Case study: a three-helix minibinder on a Heliobacteriaceae hydrolase

The target was L-2-amino-thiazoline-4-carboxylic acid hydrolase from Heliobacteriaceae, in a sequence that may be only one domain of the protein. Enzymes of this name are known for a step in bacterial cysteine formation.

Target sequence: MSSIQKNEGTISLETLRQAFEDRASWFYLLLEEAKERGYNAEAMARSAIYKYGVDKGKKLTSTDDLNEFLAQFATPVTRQVFKMSVTEMTEKQLIVEFHHCPLVKAWQERHGATIEETDKLCNWAVQGDYGLMSAFPDIEFIPEKRIGAGDSYCKMVFRRKKPPEA

The binder was a minibinder of 70 residues, with three helices.

Starting design: SLEEVRELQEELFDMQENGATEEEMKEFMKRLRKALKKADEKSDPNLYRNLQQSFYDFLEMQGVDPKILN

Predicted starting complex, target first:
Amino acid sequence: MSSIQKNEGTISLETLRQAFEDRASWFYLLLEEAKERGYNAEAMARSAIYKYGVDKGKKLTSTDDLNEFLAQFATPVTRQVFKMSVTEMTEKQLIVEFHHCPLVKAWQERHGATIEETDKLCNWAVQGDYGLMSAFPDIEFIPEKRIGAGDSYCKMVFRRKKPPEA
Amino acid sequence: SLEEVRELQEELFDMQENGATEEEMKEFMKRLRKALKKADEKSDPNLYRNLQQSFYDFLEMQGVDPKILN
Repeated sequence: MSSIQKNEGTISLETLRQAFEDRASWFYLLLEEAKERGYNAEAMARSAIYKYGVDKGKKLTSTDDLNEFLAQFATPVTRQVFKMSVTEMTEKQLIVEFHHCPLVKAWQERHGATIEETDKLCNWAVQGDYGLMSAFPDIEFIPEKRIGAGDSYCKMVFRRKKPPEA
Repeated sequence: SLEEVRELQEELFDMQENGATEEEMKEFMKRLRKALKKADEKSDPNLYRNLQQSFYDFLEMQGVDPKILN
């Protein structure tokens, strides 16, 4: 019996980004089909993506510590695929920047989406982040900038909420 | 400082996008260690520690053991 040995640690960044681009393309095409068939594509997208976010959050461990949150939020794949940087990290506030978005890239390059269209798609897609943050009731999530809206990067602010009043 | 963290982060972005030689990884490791030591002494290492985590994640995806960059 022979074993199959995998190539350790050599999956290219381009290969990982392609998987995100493919997912984004499926999302785009399904929404176009929904519109063509007379469904409310926005309501469908927002609801489905929020549920996806909730499911992701269920696999995480809730915390009010921003370092513990970041360690769970920012996987090794996410850090590289989205060109992640952190520009503020205190006990009360975390600022994360994404300098690449494979979703917006796929929508624009594969489907010819305009900035107006990618702005809407990102507004719907951010529901996944709100869904994930439902697992972290002590952390407020504030999206401030988005590549899909024409900004040069995505800016996400996470603020530790004050403890409940005694 | 935030300016130094941004400069190091941009260099890491370039390595992630375009690849890096072992010598480039060694040089980055040295610069990052020096910056972390200085930041630990002065009070604000958190951004540098996050940058270090991103660099180690990059090394792992390249199949590089950080110990060989000593």

All structures and binding outcomes described here were computed; none was measured in a laboratory.

The site combined a strand, M84 to M89, with neighboring helical residues, among them L13, R17, L70, P76, R79 and Q80. It therefore offered nonpolar surface beside positive charge, from R17, R79 and the loop residue K83. The starting binder met it with helices 1 and 3. On helix 1, L2 touched T87, Q9 touched S85, F13 lay against K83, M84 and H99, and E17 paired with target R17. On helix 3, N46 bonded to the backbone of M89, L47 covered V86, T87 and E88, and N50, S54 and D57 all engaged R79, while M61 reached L16 and Q80. Each mutant below was built from the best design so far, the baseline, and replaced it only if predicted to be better.

The first mutant combined E to I at position 22 with L to I at position 47. This variant was annotated as affinity-enhancing, by prediction, and became the baseline. I22, on helix 2, had no steady target contact, as before, and I47 kept the leucine's contacts with V86, T87 and E88. Elsewhere, binder R6 formed a salt bridge with target E97. That pairing of opposite charges may have helped, but the two mutations were not separated.

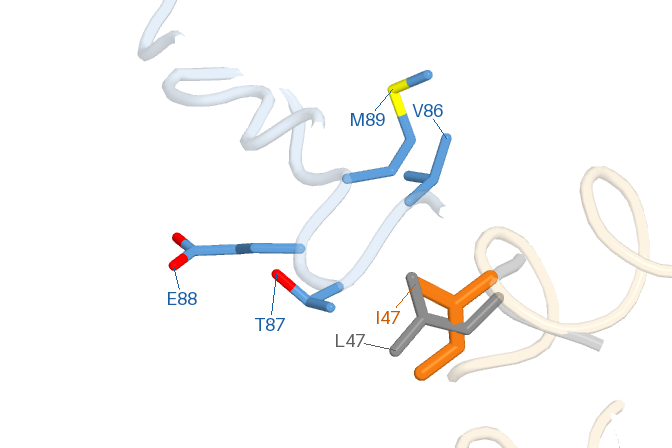
L to I at position 47 of the binder (old side chain gray, new one orange), with target residues V86, T87, E88 and M89 in blue. The close-ups each come from a single predicted structure, whose polar contacts are dashed; the discussion ignores those that don't recur across predictions.

Next came F to Q at position 13, Q to H at 53, D to W at 57 and E to Q at 60. Binding to the target was examined for this variant, and the predicted result was a large loss relative to the baseline, which stayed. F13 had covered K83, M84 and H99, Q53 had touched R79, and D57 had paired with R79. The model found no dependable placement for the mutant. Losing both an aromatic ring and a negative charge is a plausible cause.

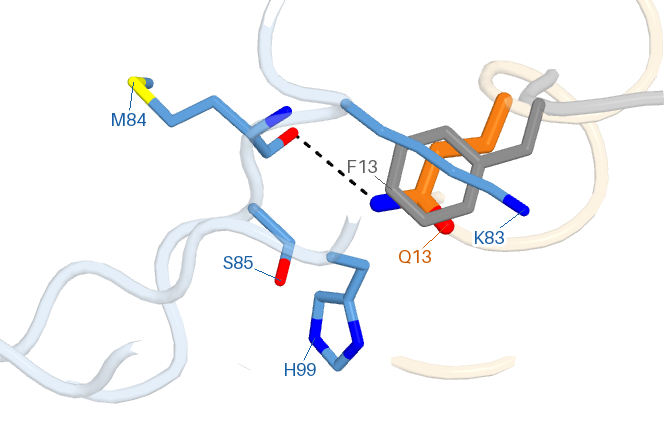
F to Q at position 13, with target residues K83, M84, S85 and H99.

A to T at position 20 and Q to M at position 62 were then made together. After these mutations, the predicted affinity for the target was far lower, and the baseline was kept. T20 came only near S3 and I4, where alanine had made no steady contact. M62 gained a hydrogen bond between its backbone and that of N7. These contacts do not explain so large a loss.

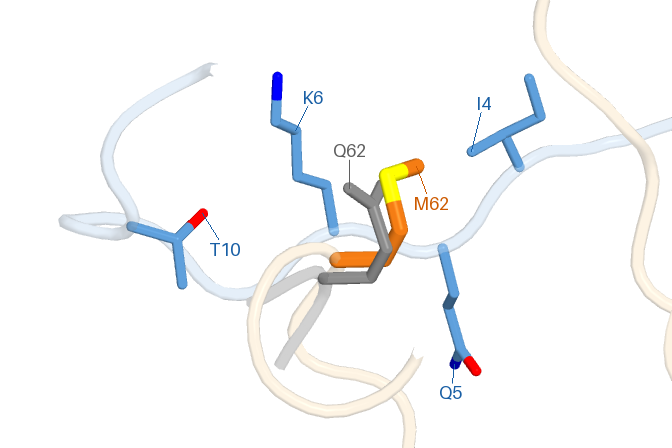
Q to M at position 62, with target residues I4, Q5, K6 and T10.

Mutant: F to N at position 13 with E to L at position 60; predicted classification: strongly affinity-reducing. The baseline did not change. F13 had lain against K83, M84 and H99, whereas E60 had only brushed T10. No trustworthy complex was predicted, so the new contacts are unknown. The small, polar asparagine probably could not replace the phenylalanine's nonpolar surface.

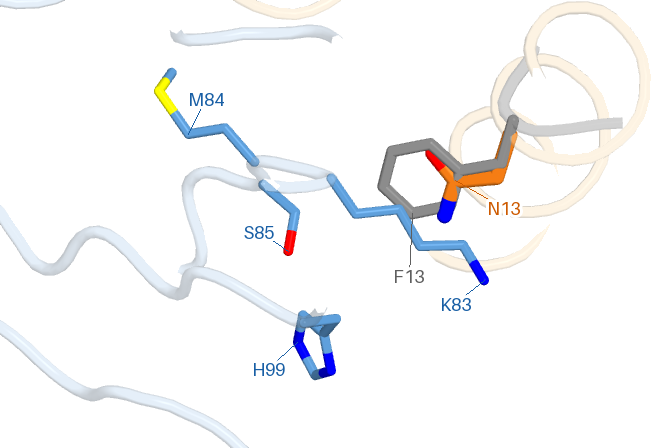
F to N at position 13, with target residues K83, M84, S85 and H99.

N to M at position 50 was paired with F to T at position 58. Predicted engagement of the target by this variant waned sharply, and the baseline carried on. N50 had bonded to R79 through both side chain and backbone while touching V86; F58 had grazed Q80. The mutant's binding pose was unresolved. Methionine cannot make the asparagine side chain's polar bond, which may have contributed.

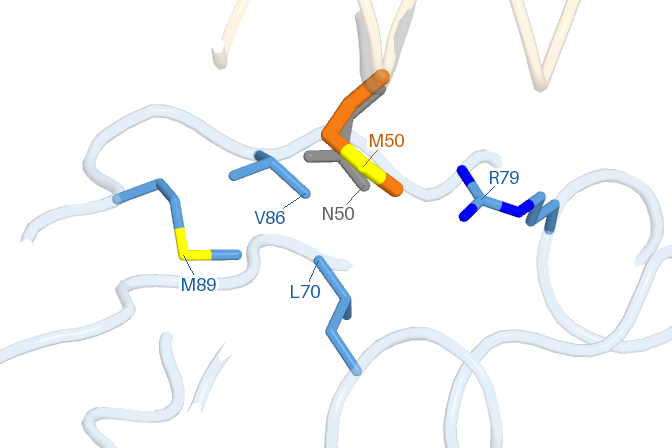
N to M at position 50, with target residues L70, R79, V86 and M89.

The next mutant carried F to Y at position 13 and S to F at position 54. It was annotated as strongly affinity-lowering, a prediction that left the baseline in place. F13 had covered K83, M84 and H99, and S54 had made a hydrogen bond to R79. No reliable pose emerged. Phenylalanine at 54 had no side-chain polar group to offer R79, one possible reason for the loss.

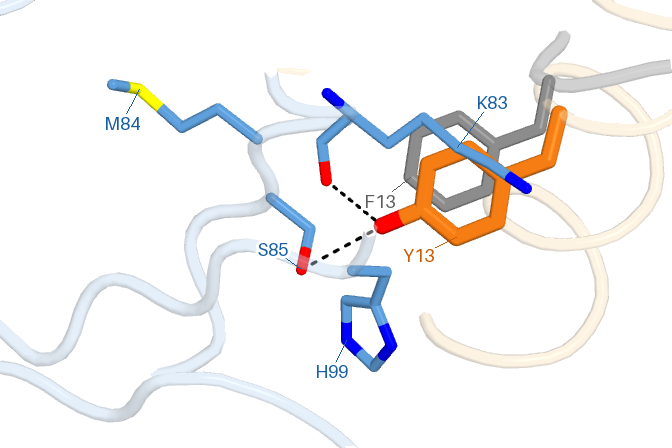
F to Y at position 13, with target residues K83, M84, S85 and H99.

E to R at position 17 was combined with F to H at position 58. Binding to the target was examined, and the predicted result was a large loss relative to the baseline, which remained the parent. Binder E17 had formed a salt bridge with target R17, and F58 had lightly met Q80. The mutant could not be placed with confidence. Arginine would set positive charge against positive charge, a likely source of repulsion.

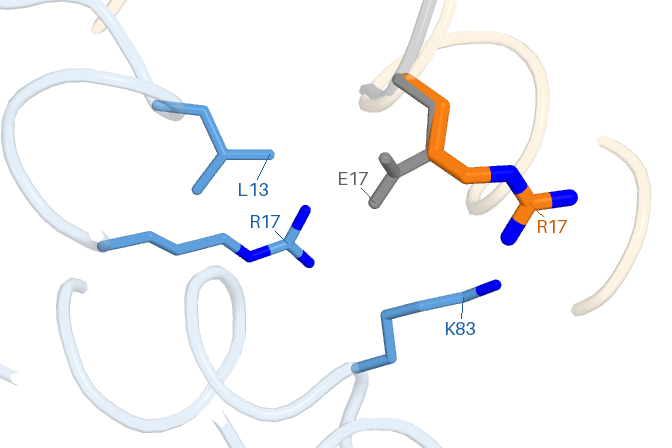
E to R at position 17, modelled in the earlier design's pose, with target residues L13, R17 and K83.

F to V at position 13 and A to Q at position 20 followed. After them, the predicted affinity was far lower, so neither was carried forward. F13 had filled the area around K83, M84 and H99, while A20 had no steady contact. The prediction gave no settled complex. Valine is nonpolar but much smaller than phenylalanine, so lost coverage is a reasonable inference.

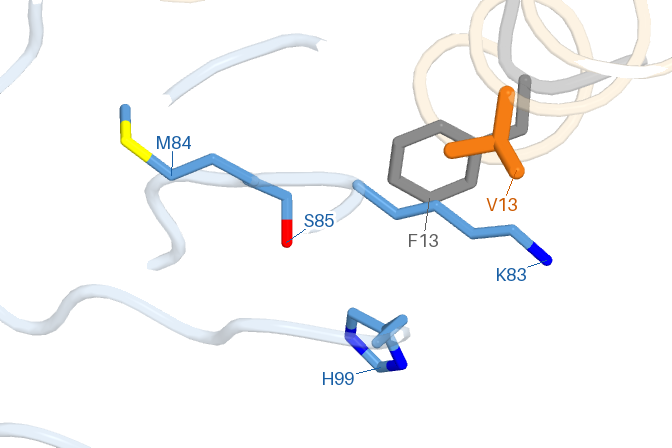
F to V at position 13, with target residues K83, M84, S85 and H99.

Mutant: L to D at position 2 with F to Y at position 13; predicted classification: strongly affinity-reducing. The baseline was retained. Here the contacts could be read: D2 lost the leucine's hold on T87, and Y13 kept K83 but gave up M84 and H99. The salt bridge between binder R6 and target E97 also disappeared. The reduced coverage around position 13 probably contributed.

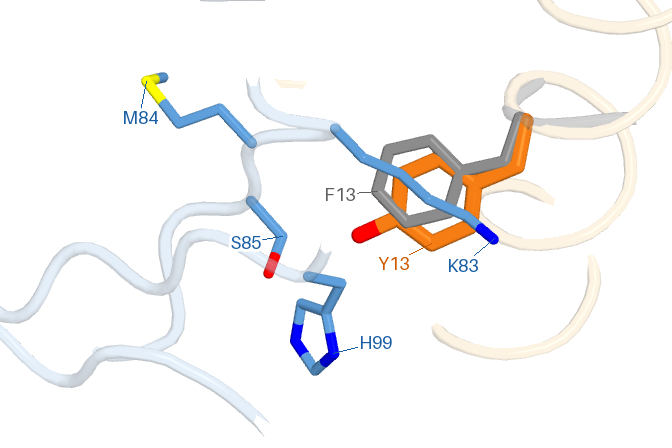
F to Y at position 13, with target residues K83, M84, S85 and H99.

Four mutations came next: L to K at position 2, F to W at 13, S to G at 43 and F to W at 58. Predicted engagement of the target intensified, and this mutant became the baseline. W13 covered K83, S85 and H99, though not M84; W58 settled against Q80, and M61 gained P76. In exchange, L2's contact with T87, the R6 salt bridge with E97 and D57's backbone bond to Q80 were lost; G43 touched nothing steadily. The larger aromatic surfaces may have outweighed those losses, but no single mutation was isolated.

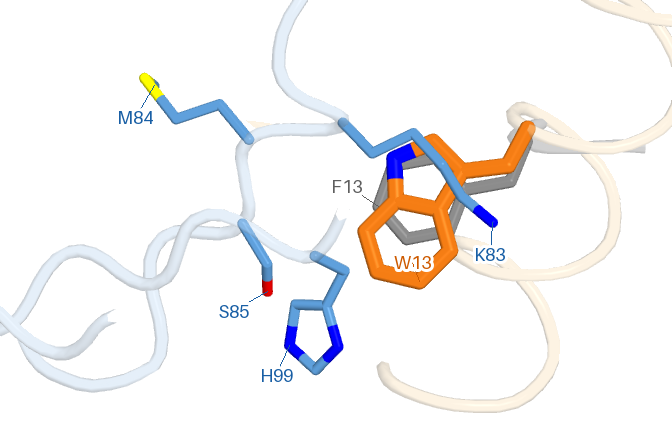
F to W at position 13, with target residues K83, M84, S85 and H99.

Q to K at position 9 and M to F at position 61 were tested on that new baseline. The variant was annotated as strongly affinity-lowering, by prediction, and was set aside. K9 still touched S85 and added hydrogen bonds to S85 and to the backbone of V86. F61 kept P76, V77 and Q80, and its backbone bonded to T10. The binder shifted, however, and I47 lost E88. The listed contacts do not account for the size of the loss.

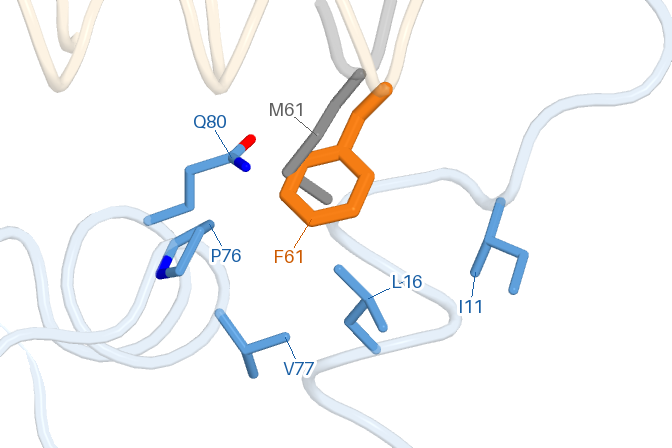
M to F at position 61, with target residues I11, L16, P76, V77 and Q80.

E to Q at position 17 was joined by N to H at position 50. Binding to the target was examined, and a large loss relative to the baseline was predicted; the baseline stood. Q17 exchanged salt bridges with R17 and K83 for hydrogen bonds to E14 and R17. H50 touched L70, V86 and M89 and bonded to N67, but lost R79, as did Q53. Removing negative charge beside two positive residues plausibly weakened the interface.

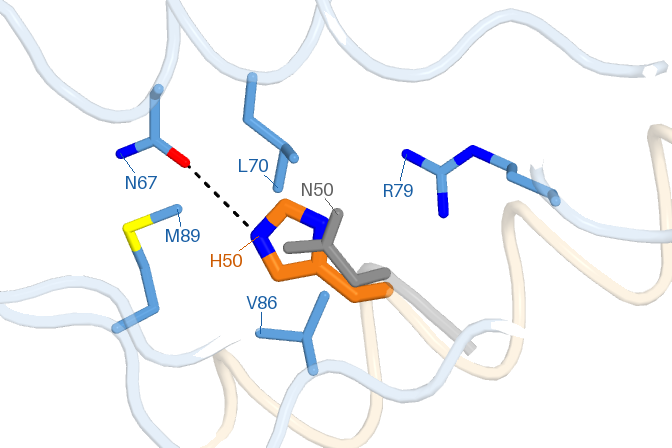
N to H at position 50, with target residues N67, L70, R79, V86 and M89.

Another mutant held W to Y at position 13, I to Y at 47, N to M at 50 and D to N at 57. After these mutations, the predicted affinity was far lower, and the baseline was unchanged. W13 had covered K83, S85 and H99, I47 had lain on V86, T87 and E88, and N50 and D57 had both held R79. No firm pose was predicted. Asparagine at 57 lacks the charge for a salt bridge, one plausible weakness among four changes.

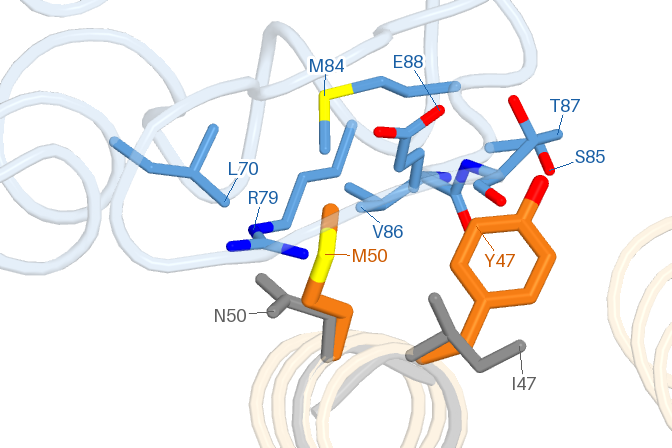
N to M at position 50 and I to Y at position 47, modelled in the earlier design's pose, with target residues L70, R79, M84, S85, V86, T87 and E88.

Mutant: Q to L at position 16, E to R at 17, N to K at 50 and S to T at 54; predicted classification: strongly affinity-reducing. The baseline was not replaced. E17 had paired with R17 and K83, N50 and S54 had bonded to R79, and Q16 had grazed L13 and Q80. The mutant's placement stayed uncertain. Two new positive side chains near a positively charged surface probably caused repulsion.

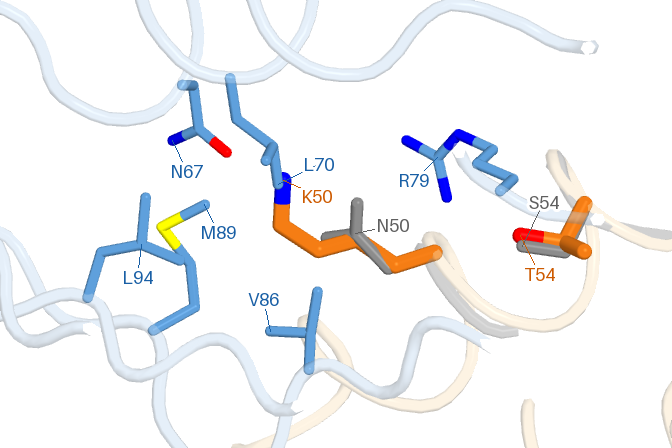
N to K at position 50 and S to T at position 54, modelled in the earlier design's pose, with target residues N67, L70, R79, V86, M89 and L94.

E to Q at position 17 returned, this time with M to G at position 61. Predicted engagement waned sharply, and the baseline was kept. E17 had paired with R17 and K83, and M61 had rested on P76, V77 and Q80. The model did not settle on a complex. Glycine has no side chain to cover that nonpolar patch, a likely contributor.

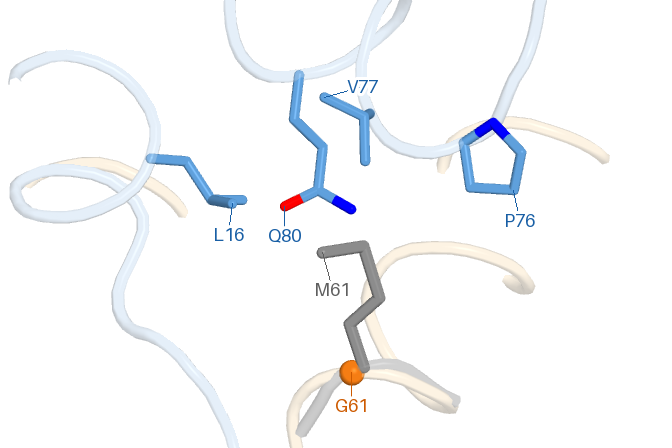
M to G at position 61, modelled in the earlier design's pose, with target residues L16, P76, V77 and Q80.

Q to H at position 62 and G to Q at position 63 were introduced together. The variant was annotated as affinity-preserving, by prediction, and the baseline stayed as it was. H62 lay against I4, and Q63 came near M1 and T10. A20 and I22 formed backbone bonds with I4 and S2, and I22 also touched M1. Why these added contacts brought no predicted gain is not evident.

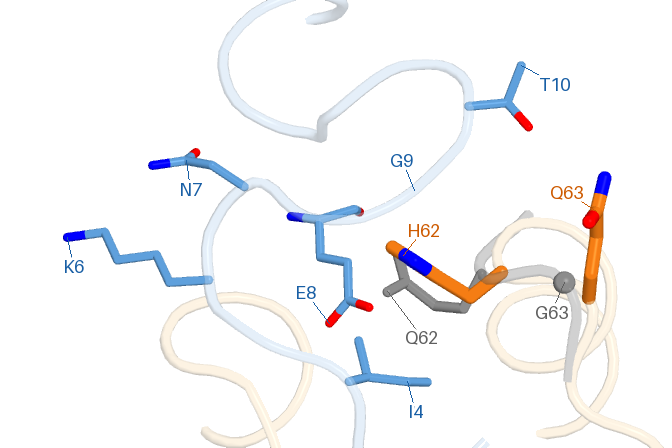
Q to H at position 62 and G to Q at position 63, with target residues I4, K6, N7, E8, G9 and T10.

Q to L at position 9 was combined with D to L at position 57. Binding to the target was examined, and the predicted result was a large loss relative to the baseline, which was retained. Q9 had touched S85; D57 had touched P76 and formed a salt bridge with R79. No convincing pose was found. Leucine at 57 cannot supply the negative charge, a probable part of the loss.

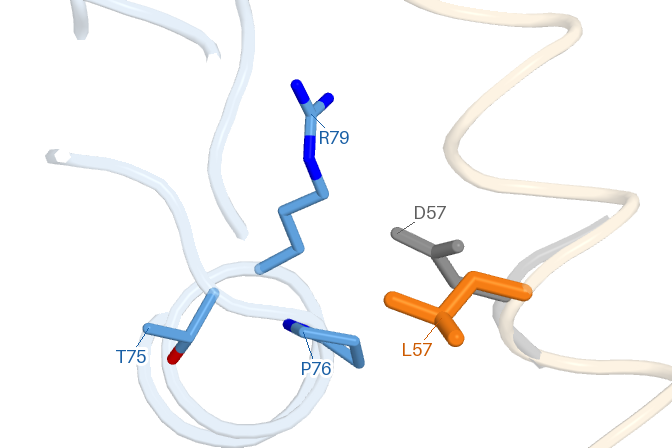
D to L at position 57, modelled in the earlier design's pose, with target residues T75, P76 and R79.

The following mutant had Q to A at position 9, Q to E at 53, S to D at 54 and M to L at 61. After these mutations, the predicted affinity was far lower, and the baseline persisted. D54 gained a salt bridge with R79, but D57 lost its own and N50 lost its backbone bond there. A9 and L61 made only slight contacts. The binder shifted, regaining K2 on T87 and R6 with E97. The weaker contacts at 9 and 61 may have mattered.

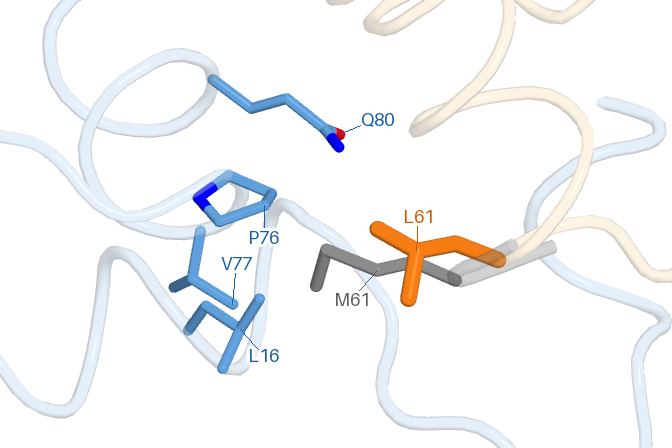
M to L at position 61, with target residues L16, P76, V77 and Q80.

Mutant: S to G at position 1 with N to V at position 50; predicted classification: affinity-enhancing. It became the baseline. G1, like S1, made no steady contact. V50 gave up both bonds to R79 but lay against L70 and V86. Q53 lost R79, while Q9 bonded to the backbone of M84 and W13 gained contact with M84. A compact nonpolar side chain probably suited L70 and V86, although the pair was not separated.

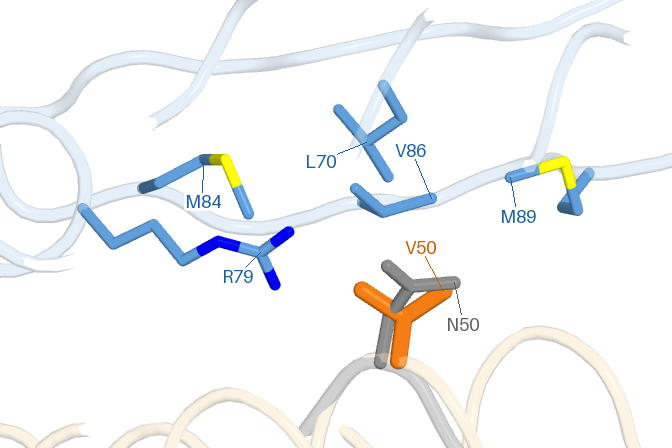
N to V at position 50, with target residues L70, R79, M84, V86 and M89.

This mutant was the overall best, predicted to bind far better than the starting design.

Final design: GKEEVRELQEELWDMQENGATIEEMKEFMKRLRKALKKADEKGDPNIYRVLQQSFYDWLEMQGVDPKILN

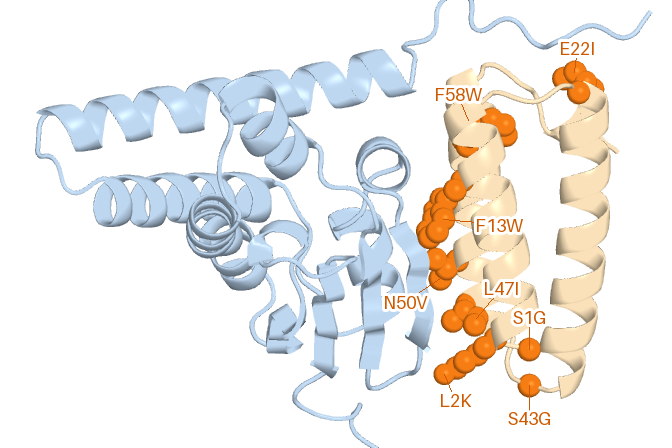
The whole final complex, with the target pale blue, the binder pale orange, and side chains that differ from the start shown as orange spheres.

The predictions favor a binder that lays helices 1 and 3 across this site. Position 13 needs a broad aromatic side chain: tryptophan was in the best design, while glutamine, asparagine, valine and tyrosine all appeared in losing mutants. Position 17 favors glutamate, facing target R17; arginine and glutamine both accompanied losses. D57 pairs with R79, and its replacements by W, N and L never appeared in a winner. S54 also holds R79, but aspartate's salt bridge there did not rescue its mutant. Position 47 suits isoleucine against V86, and position 50 suits valine against L70 and V86; methionine, histidine and lysine at 50 accompanied losses, so being nonpolar alone may not suffice. M61 covers P76 and Q80, Q9 meets S85 and the M84 backbone, and N46, never changed, holds the M89 backbone. What to avoid is added positive charge near R17 and R79, and small or polar side chains at position 13. Most of these mutations were made in groups, so their separate effects remain uncertain.